The starting design is a nanobody that sits against the strands and neighbouring loops of its target, a Candidatus Levybacteria protein containing the N-terminal domain of the ATP synthase F1 delta/epsilon subunit. All structures and outcomes here are computed, and none has been checked by experiment.

Target sequence: MKPKLNSRTISVVIKNKDGVVFEGDAKALTSINEKGIFDVLPLHENFVSVVRDFIRIHKANGTSQDIKIGEGVIKVIQNKVNVYVGFRA

Starting nanobody: QVQLVESGGGLVQAGGSLRLSCAASGRTSSIHSMGWFRQAPGKEREIVGAIMFLTDFIYYADSVRGRVTISRDYAQNTVYLQMNSLKPEDTAVYYCAAVLAIPGRPPNFGTDVAYWGQGTQVTVSS

The predicted pose of the binder on its target:
């Protein structure tokens, strides 16, 4: 049986030096850091991490959006996800 | 509490294909992600790719992107690695890996690997 995502959402904002690259609600976000591939889901503990290569947004409607990046920083506070990308790219 | 068994390795000529399987048993409902690492002689173990069970996202390392496909059989609790267009540099022991769900934080397919298979040898001759 395929696992199901939580019905709650995260509020995602992704910015680069030129402004907002993405803003919206999602069921999950996937990226990669030095420790490996990870998902951000609703109701996770707060954390800050480097992200690189890609950010996958998993939308509530079952579709996804890929955003290619160089390096960035993700900051998760409760269900608010802020990402600044293109740093050092 | 989880056992991983790889199969499908062997000797193949360059340009050929192989399909590796990793069957999971035990408390498989706690698995958050599964995937593959490989280790060539004299080199460090490196990720090949992974499937994240909650999102169905599949990651591929740049060294294999476009040549491999990961898929999952939910009924058999099995993850596959289809490898095509094999090169001699793909020669390695391939290890299945599993990460368990961690309450309250996102587990990493990497440092949070909790279970490893025994490894299966893939040898690509020129």
């Amino acid at each position: 049986m395929k696992p199901k995502l939580n019905s709650r959402t995260i509020s995602v904002v992704i910015k680069n030096k030129d402004g907002v690259v993405f803003e919206g609600d999602a069921k999950a976000l996937t990226s990669i850091n030095e420790k490996g591939i990870f998902d951000v889901l609703p109701l996770h503990e707060n954390f800050v991490s480097v992200v690189r290569d890609f950010i996958r947004i998993h939308k509530a409607n079952g579709t996804s959006q890929d955003i290619k990046i160089g390096e960035g920083v993700i900051k998760v506070i409760q269900n608010k996800v802020n990402v600044y990308v293109g740093f050092r790219a | 509490q989880v056992q991983l068994v790889e199969s499908g390795g062997g000797l193949v000529q360059a340009g050929g294909s192989l399909r590796l399987s990793c069957a999971a048993s035990g408390r498989t409902s706690s698995i958050h992600s599964m995937g593959w690492f490989r280790q060539a002689p004299g080199k460090e173990r490196e990720i090949v790719g992974a499937i994240m069970f909650l999102t169905d996202f599949i990651y591929y390392a740049d060294s294999v992107r476009g040549r491999v496909t990961i898929s999952r059989d939910y009924a058999q609790n099995t993850v596959y690695l289809q490898m095509n267009s094999l090169k001699p540099e793909d020669t390695a022991v391939y290890y299945c890996a599993a990460v368990l769900a961690i309450p309250g934080r996102p587990p990493n397919f990497g440092t949070d690997v909790a279970y490893w298979g025994q490894g299966t040898q893939v040898t690509v001759s020129s």

Residues are numbered sequentially along each chain, without an antibody numbering scheme. In the binder's CDR2, Phe57 lies against target Thr30, Phe54, Arg56 and His58, while Tyr59 covers target Ile32, Ile37 and Phe54. In CDR3, Pro106 meets target Phe38, His44 and Phe47, and Gly104, Phe109 and Thr111 form backbone hydrogen bonds with target Glu45, Ile37 and Lys35, respectively. Mutations are always in the binder, and each design is compared with the template, the best design so far.

What happens with Phe109→Arg in CDR3? The mutation is predicted to be severely deleterious. Phenylalanine rested against target Ile37 besides bonding to its backbone, whereas the arginine design cannot be placed reliably. A charged side chain may be a poor substitute beside this hydrophobic residue.

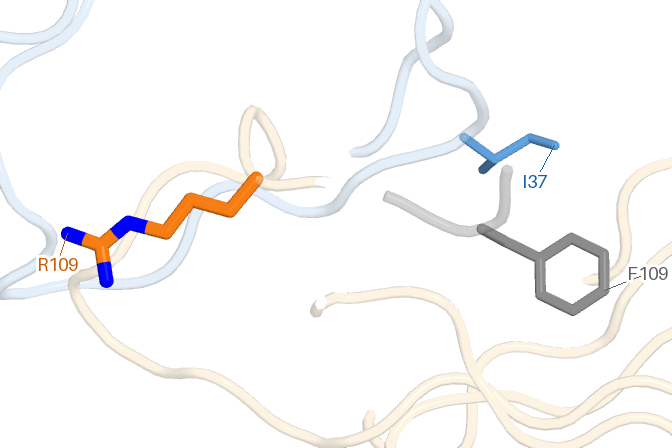
Phe109→Arg, overlaid on the earlier pose near target Ile37, with the old side chain gray, the new one orange and target residues blue. These views use one predicted model apiece and draw its polar contacts as dashes; the discussion ignores those that don't recur across predictions.

How do Arg105→Lys and Pro106→Ile fare together in CDR3? The modelled interaction gets stronger, and this design becomes the template. Ile106 keeps proline's contacts and adds a hydrogen bond from its backbone to target Glu45, plausibly because it has the amide hydrogen that proline lacks. Arg105 only grazed target His44, but Lys105 bonds to it through the backbone. Binder His32 and Pro107 gain hydrogen bonds to target Asp39, although Asn108 and Thr111 lose bonds and Phe109 no longer rests against target Ile37. Neither mutation can be credited alone.

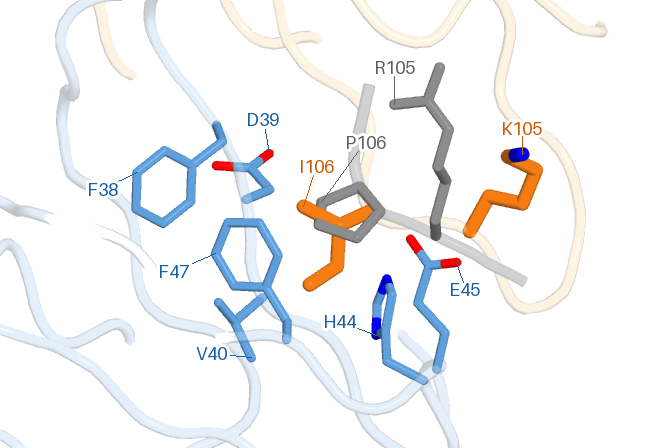
Pro106→Ile and Arg105→Lys, with target Phe38, His44, Glu45 and Phe47.

What about Gly104→Glu with Phe109→Tyr? This design underperforms badly in silico. Both original residues bonded to the target backbone, and now no dependable pose emerges. Glutamate could be repelled by target Glu45, or the loop may need glycine's flexibility, but the added tyrosine hydroxyl could also contribute.

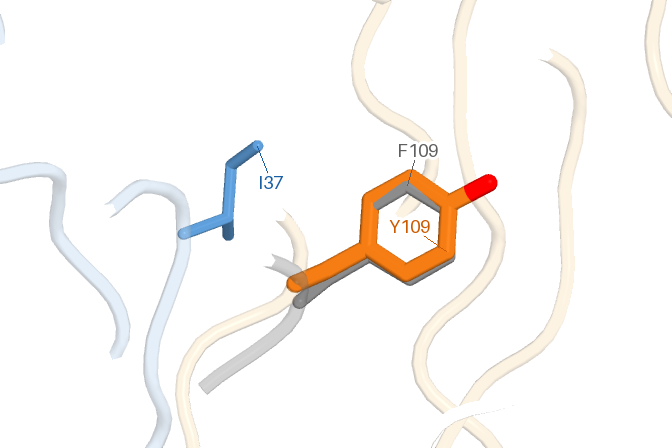
Phe109→Tyr beside target Ile37.

Does pairing Tyr59→Met with Ile106→Thr help? The pair is predicted to destabilize the complex greatly, leaving its arrangement uncertain. Methionine removes the ring that covered target Ile32, Ile37 and Phe54, and threonine brings a hydroxyl toward target Phe38 and Phe47. Either could spoil a hydrophobic fit.

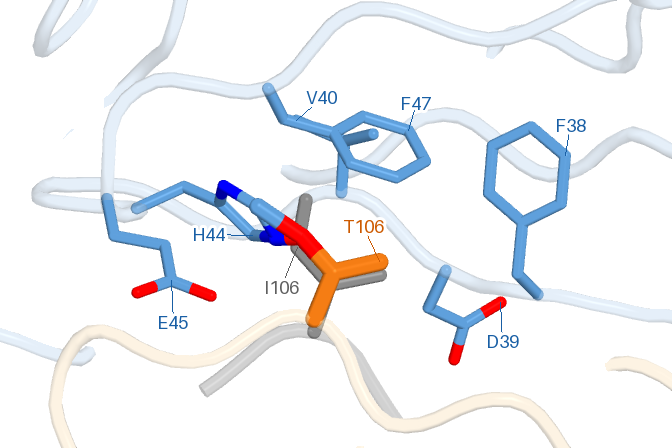
Ile106→Thr among target Phe38, His44, Glu45 and Phe47.

And if the same positions take Tyr59→Phe and Ile106→Glu? The modelled interaction gets much weaker, with no trustworthy pose. Position 59 keeps its ring, so suspicion falls more on glutamate, which replaces a hydrophobic contact with a charge near target Phe38, Phe47 and Glu45. The missing tyrosine hydroxyl may matter too.

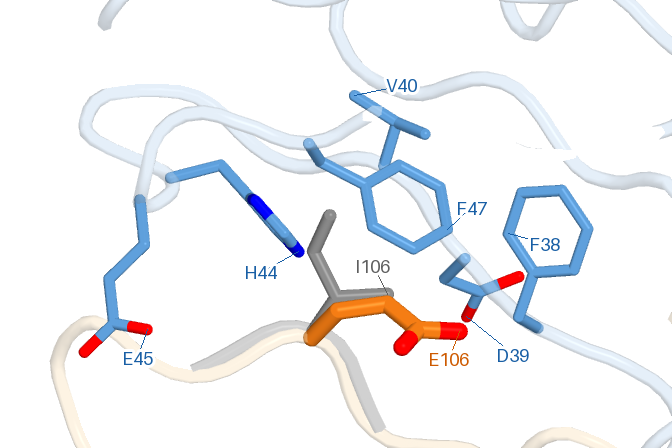
Ile106→Glu with target Phe38, Asp39, Glu45 and Phe47.

What follows from Phe57→Lys plus Phe109→Tyr? The combination is predicted to be very harmful, and the model cannot settle on a placement. Lysine trades the ring lying across target Thr30, Phe54, Arg56 and His58 for a positive charge near that arginine. Repulsion is plausible, though Tyr109 also featured in an earlier poor design.

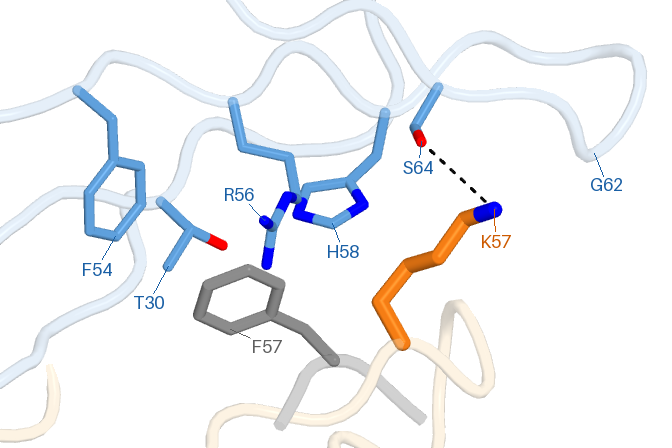
Phe57→Lys facing target Thr30, Phe54, Arg56 and His58.

What does Thr55→His do in CDR2? It is predicted to be beneficial and is carried into the template. Threonine simply touched target His58. Histidine hydrogen-bonds with target Thr30, Asp39 and His58 and nestles against the latter two, while binder Pro107 gains contact with that aspartate. This mutation stands alone, so the gain belongs to it, probably because a longer side chain able to donate and accept hydrogen bonds suits this polar patch.

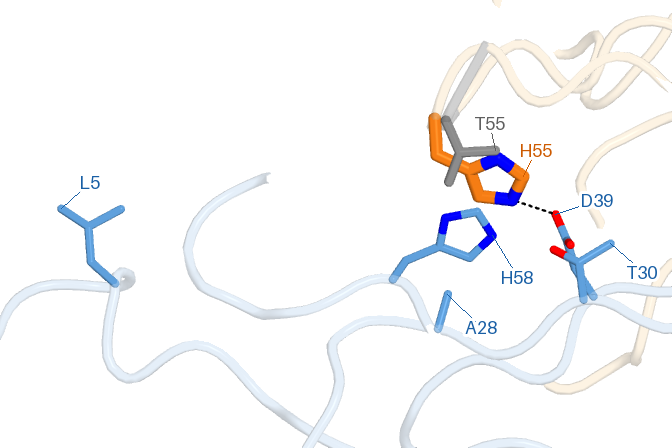
Thr55→His with target Thr30, Asp39 and His58.

How does the trio Leu54→Met, Tyr59→Ser and Asn108→His compare? It underperforms the template in silico. Met54 still touches target Leu41, and His108 preserves the hydrogen bond to target Asn33 while reaching target Phe47. Ser59, however, retains only target Ile37, giving up Ile32 and Phe54, and binder Pro107 loses its hold on target Asp39. These losses may outweigh the new contacts, which include a restored bond from binder Thr111 to target Lys35.

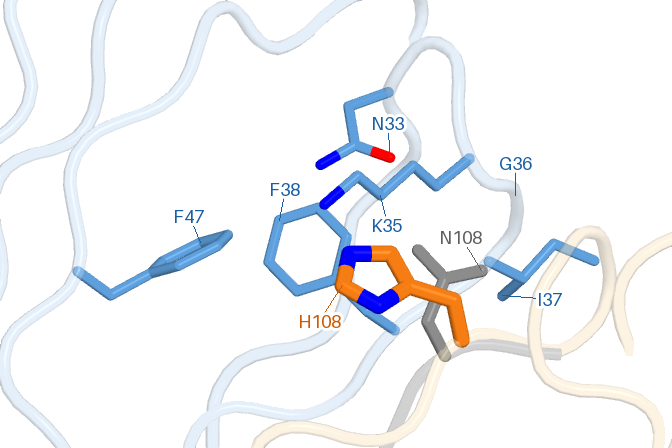
Asn108→His near target Asn33, Lys35, Phe38 and Phe47.

Where do Phe57→Ile, Ile106→Glu and Pro107→Ser lead? They are predicted to be strongly deleterious, and no reliable pose is found. The design removes the ring beside target Phe54, again puts a charge near target Phe38 and Phe47, and may loosen the loop where proline bonded to target Asp39. Their separate effects are unknown.

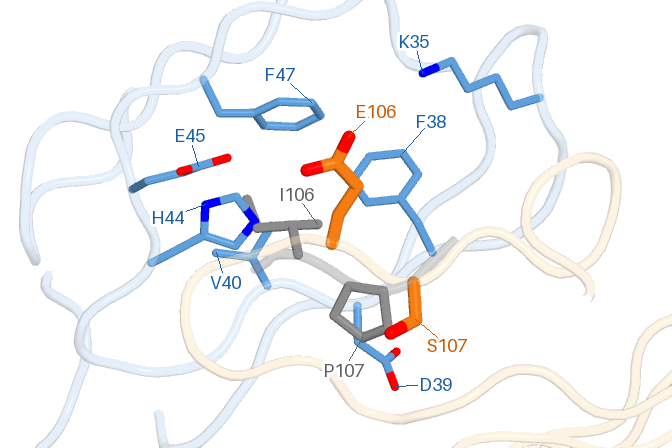
Ile106→Glu and Pro107→Ser, with target Phe38, Asp39, Glu45 and Phe47.

What comes of His55→Thr, Ile106→Ala and Thr111→Asp? The modelled interaction becomes far weaker. Thr55 gives up histidine's hydrogen bonds and touches only target His58. Ala106 still meets target Phe38 and His44 but loses Phe47, and its backbone bond shifts from target Glu45 to His44. Asp111 gains a backbone bond to target Lys35, without a salt bridge. Shortening the side chains at 55 and 106 probably costs more than that recovers.

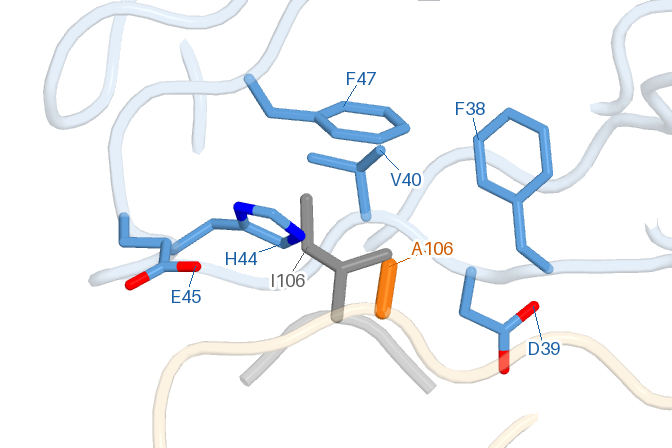
Ile106→Ala with target Phe38, His44, Glu45 and Phe47.

What is the effect of Gly104→Ile and Gly110→Leu in CDR3? Together they are predicted to destabilize the complex severely, and its geometry becomes uncertain. Gly104 bonded to the backbone of target Glu45, while Gly110 only brushed target Lys35 and Gly36. Bulky replacements may crowd the interface or forbid backbone angles that glycine allows.

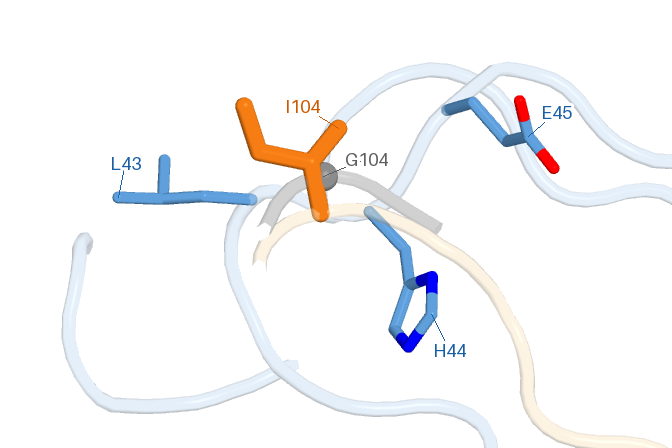
Gly104→Ile beside target Leu43, His44 and Glu45.

How about Phe57→Leu with Pro107→Gly? This design falls far short of the template in silico and yields no convincing pose. Leucine is hydrophobic but lacks the flat face that lay against target Thr30, Phe54 and Arg56. Glycine removes the proline ring beside target Asp39 and may leave CDR3 too mobile.

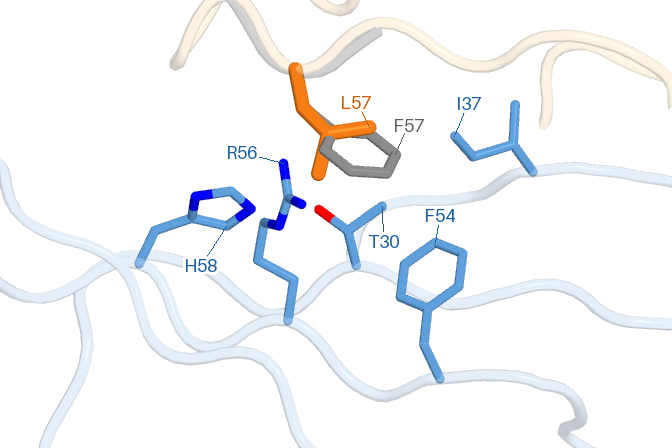
Phe57→Leu near target Thr30, Phe54 and Arg56.

What do Ile102→Val, Asn108→Ile and Val113→Ile bring to CDR3? They are predicted to stabilize the complex, and all three enter the template. Ile108 gives up the hydrogen bond to target Asn33 but adds target Lys35 to its contacts with Gly36 and Phe38, suggesting that a nonpolar side chain fits here. Binder Ile106 trades target His44 for Asp39 and Val40, Lys105 loses its backbone bond, and Thr111 regains its bond to target Lys35. Val102 only just reaches the target and position 113 stays clear of it, though either could act indirectly.

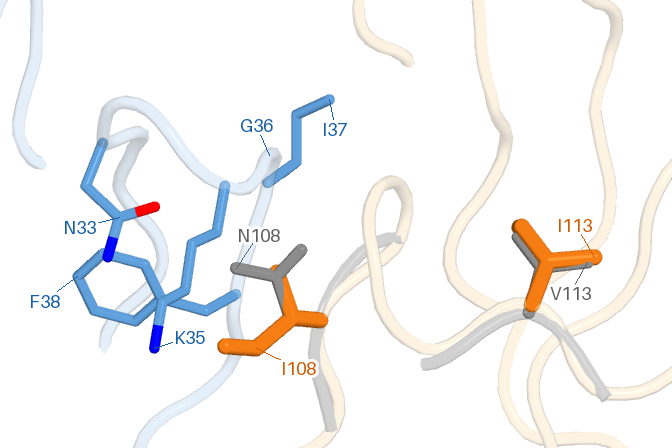
Asn108→Ile and Val113→Ile, with target Asn33, Lys35, Gly36 and Phe38.

What does Phe109→Pro do by itself? It is predicted to be highly harmful, with no credible placement on the target. Phe109 bonded backbone to backbone with target Ile37. Proline has no amide hydrogen and restricts the chain, so it likely disrupts that pairing.

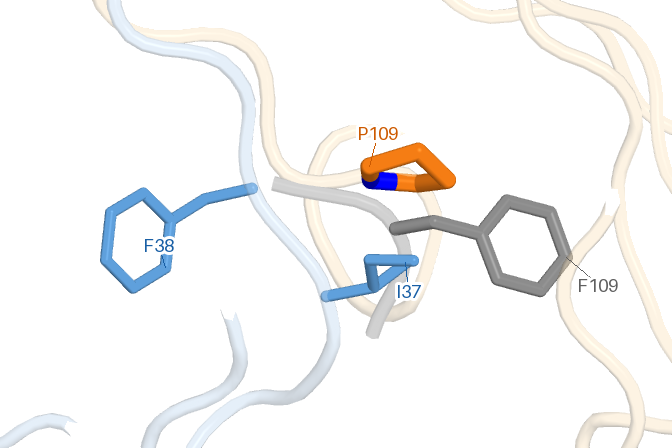
Phe109→Pro beside target Ile37 and Phe38.

What if Gly104→Ala accompanies Phe109→Ile? The modelled interaction gets considerably weaker. Both backbone bonds, to target Glu45 and Ile37, survive, and binder Ile106 merely loses contact with target Asp39 and Val40. The contacts do not explain so large a drop, which may instead reflect the shape of CDR3.

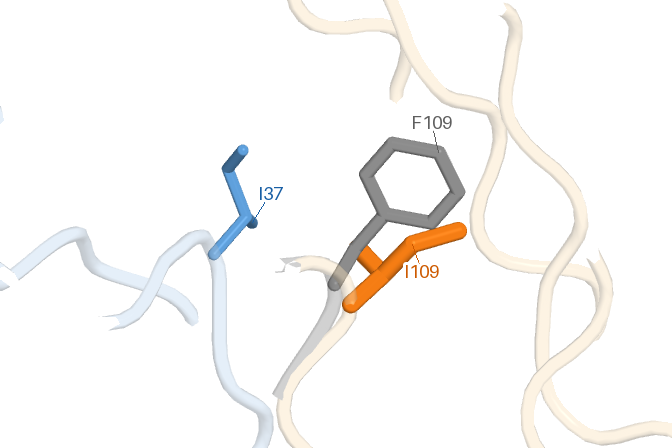
Phe109→Ile next to target Ile37.

How do Lys105→Thr and Thr111→Tyr perform? The pair is predicted to be deleterious. Thr105 forms a backbone bond to target His44 where lysine made only glancing contact, and Tyr111 meets target Lys35 just as threonine did. Binder Ile106 and Pro107 both lose close contact with target Asp39, hinting at an unfavorable shift of the loop.

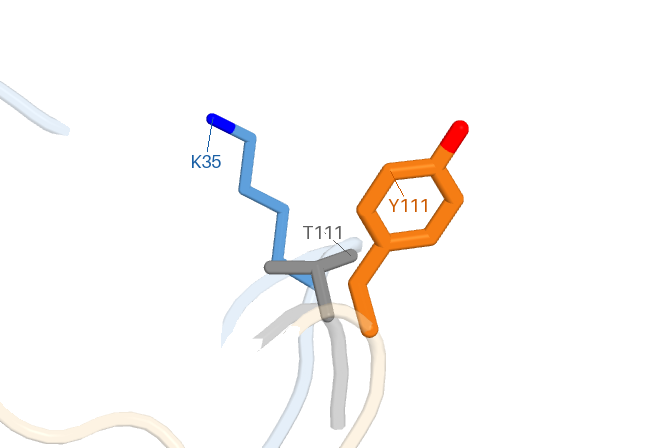
Thr111→Tyr beside target Lys35.

What results from Lys105→Arg with Ile108→Asn? Restoring these starting residues underperforms in silico. Arg105 gains a salt bridge to target Glu45, but Asn108 keeps only target Gly36 and Phe38, losing Lys35. Binder Thr111 also loses its bond to that lysine, and Ile106 its contact with target Asp39. The salt bridge apparently fails to compensate, though neither mutation is tested alone.

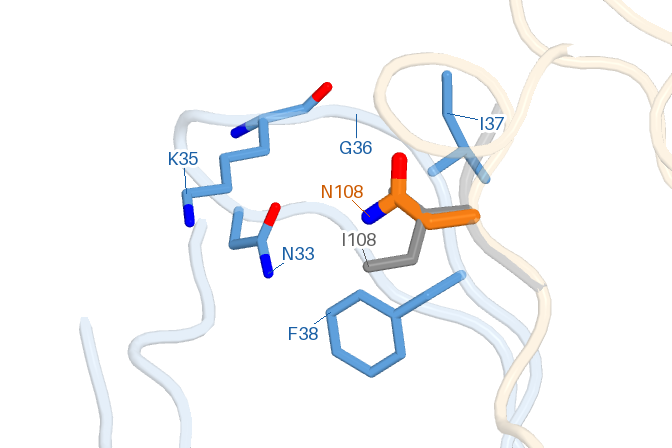
Ile108→Asn with target Lys35, Gly36 and Phe38.

The best design overall carries Thr55→His, Ile102→Val, Arg105→Lys, Pro106→Ile, Asn108→Ile and Val113→Ile. It far outperforms the starting nanobody in silico, and its interface is modelled with confidence.

Final sequence: QVQLVESGGGLVQAGGSLRLSCAASGRTSSIHSMGWFRQAPGKEREIVGAIMFLHDFIYYADSVRGRVTISRDYAQNTVYLQMNSLKPEDTAVYYCAAVLAVPGKIPIFGTDIAYWGQGTQVTVSS

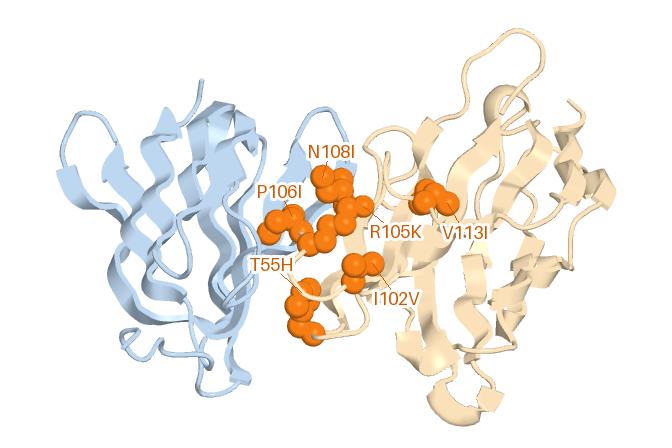
The whole final complex, with the target pale blue, the binder pale orange and side chains that differ from the start as orange spheres.

Against this target, the predictions favor a CDR2 with histidine at 55 to hydrogen-bond with target Thr30, Asp39 and His58, and aromatic rings at 57 and 59 around target Phe54. In CDR3 they favor isoleucine at 106 against target Phe38 and Phe47, and at 108 beside target Lys35, Gly36 and Phe38. They also favor keeping binder Gly104, Pro107, Phe109 and Thr111, whose backbones pair with target Glu45, Asp39, Ile37 and Lys35, respectively. They disfavor arginine or proline at 109 and, on the less direct evidence of combined mutations, charged, polar or very small side chains at 106, loss of the rings at 57 and 59, and replacement of Gly104 or Gly110.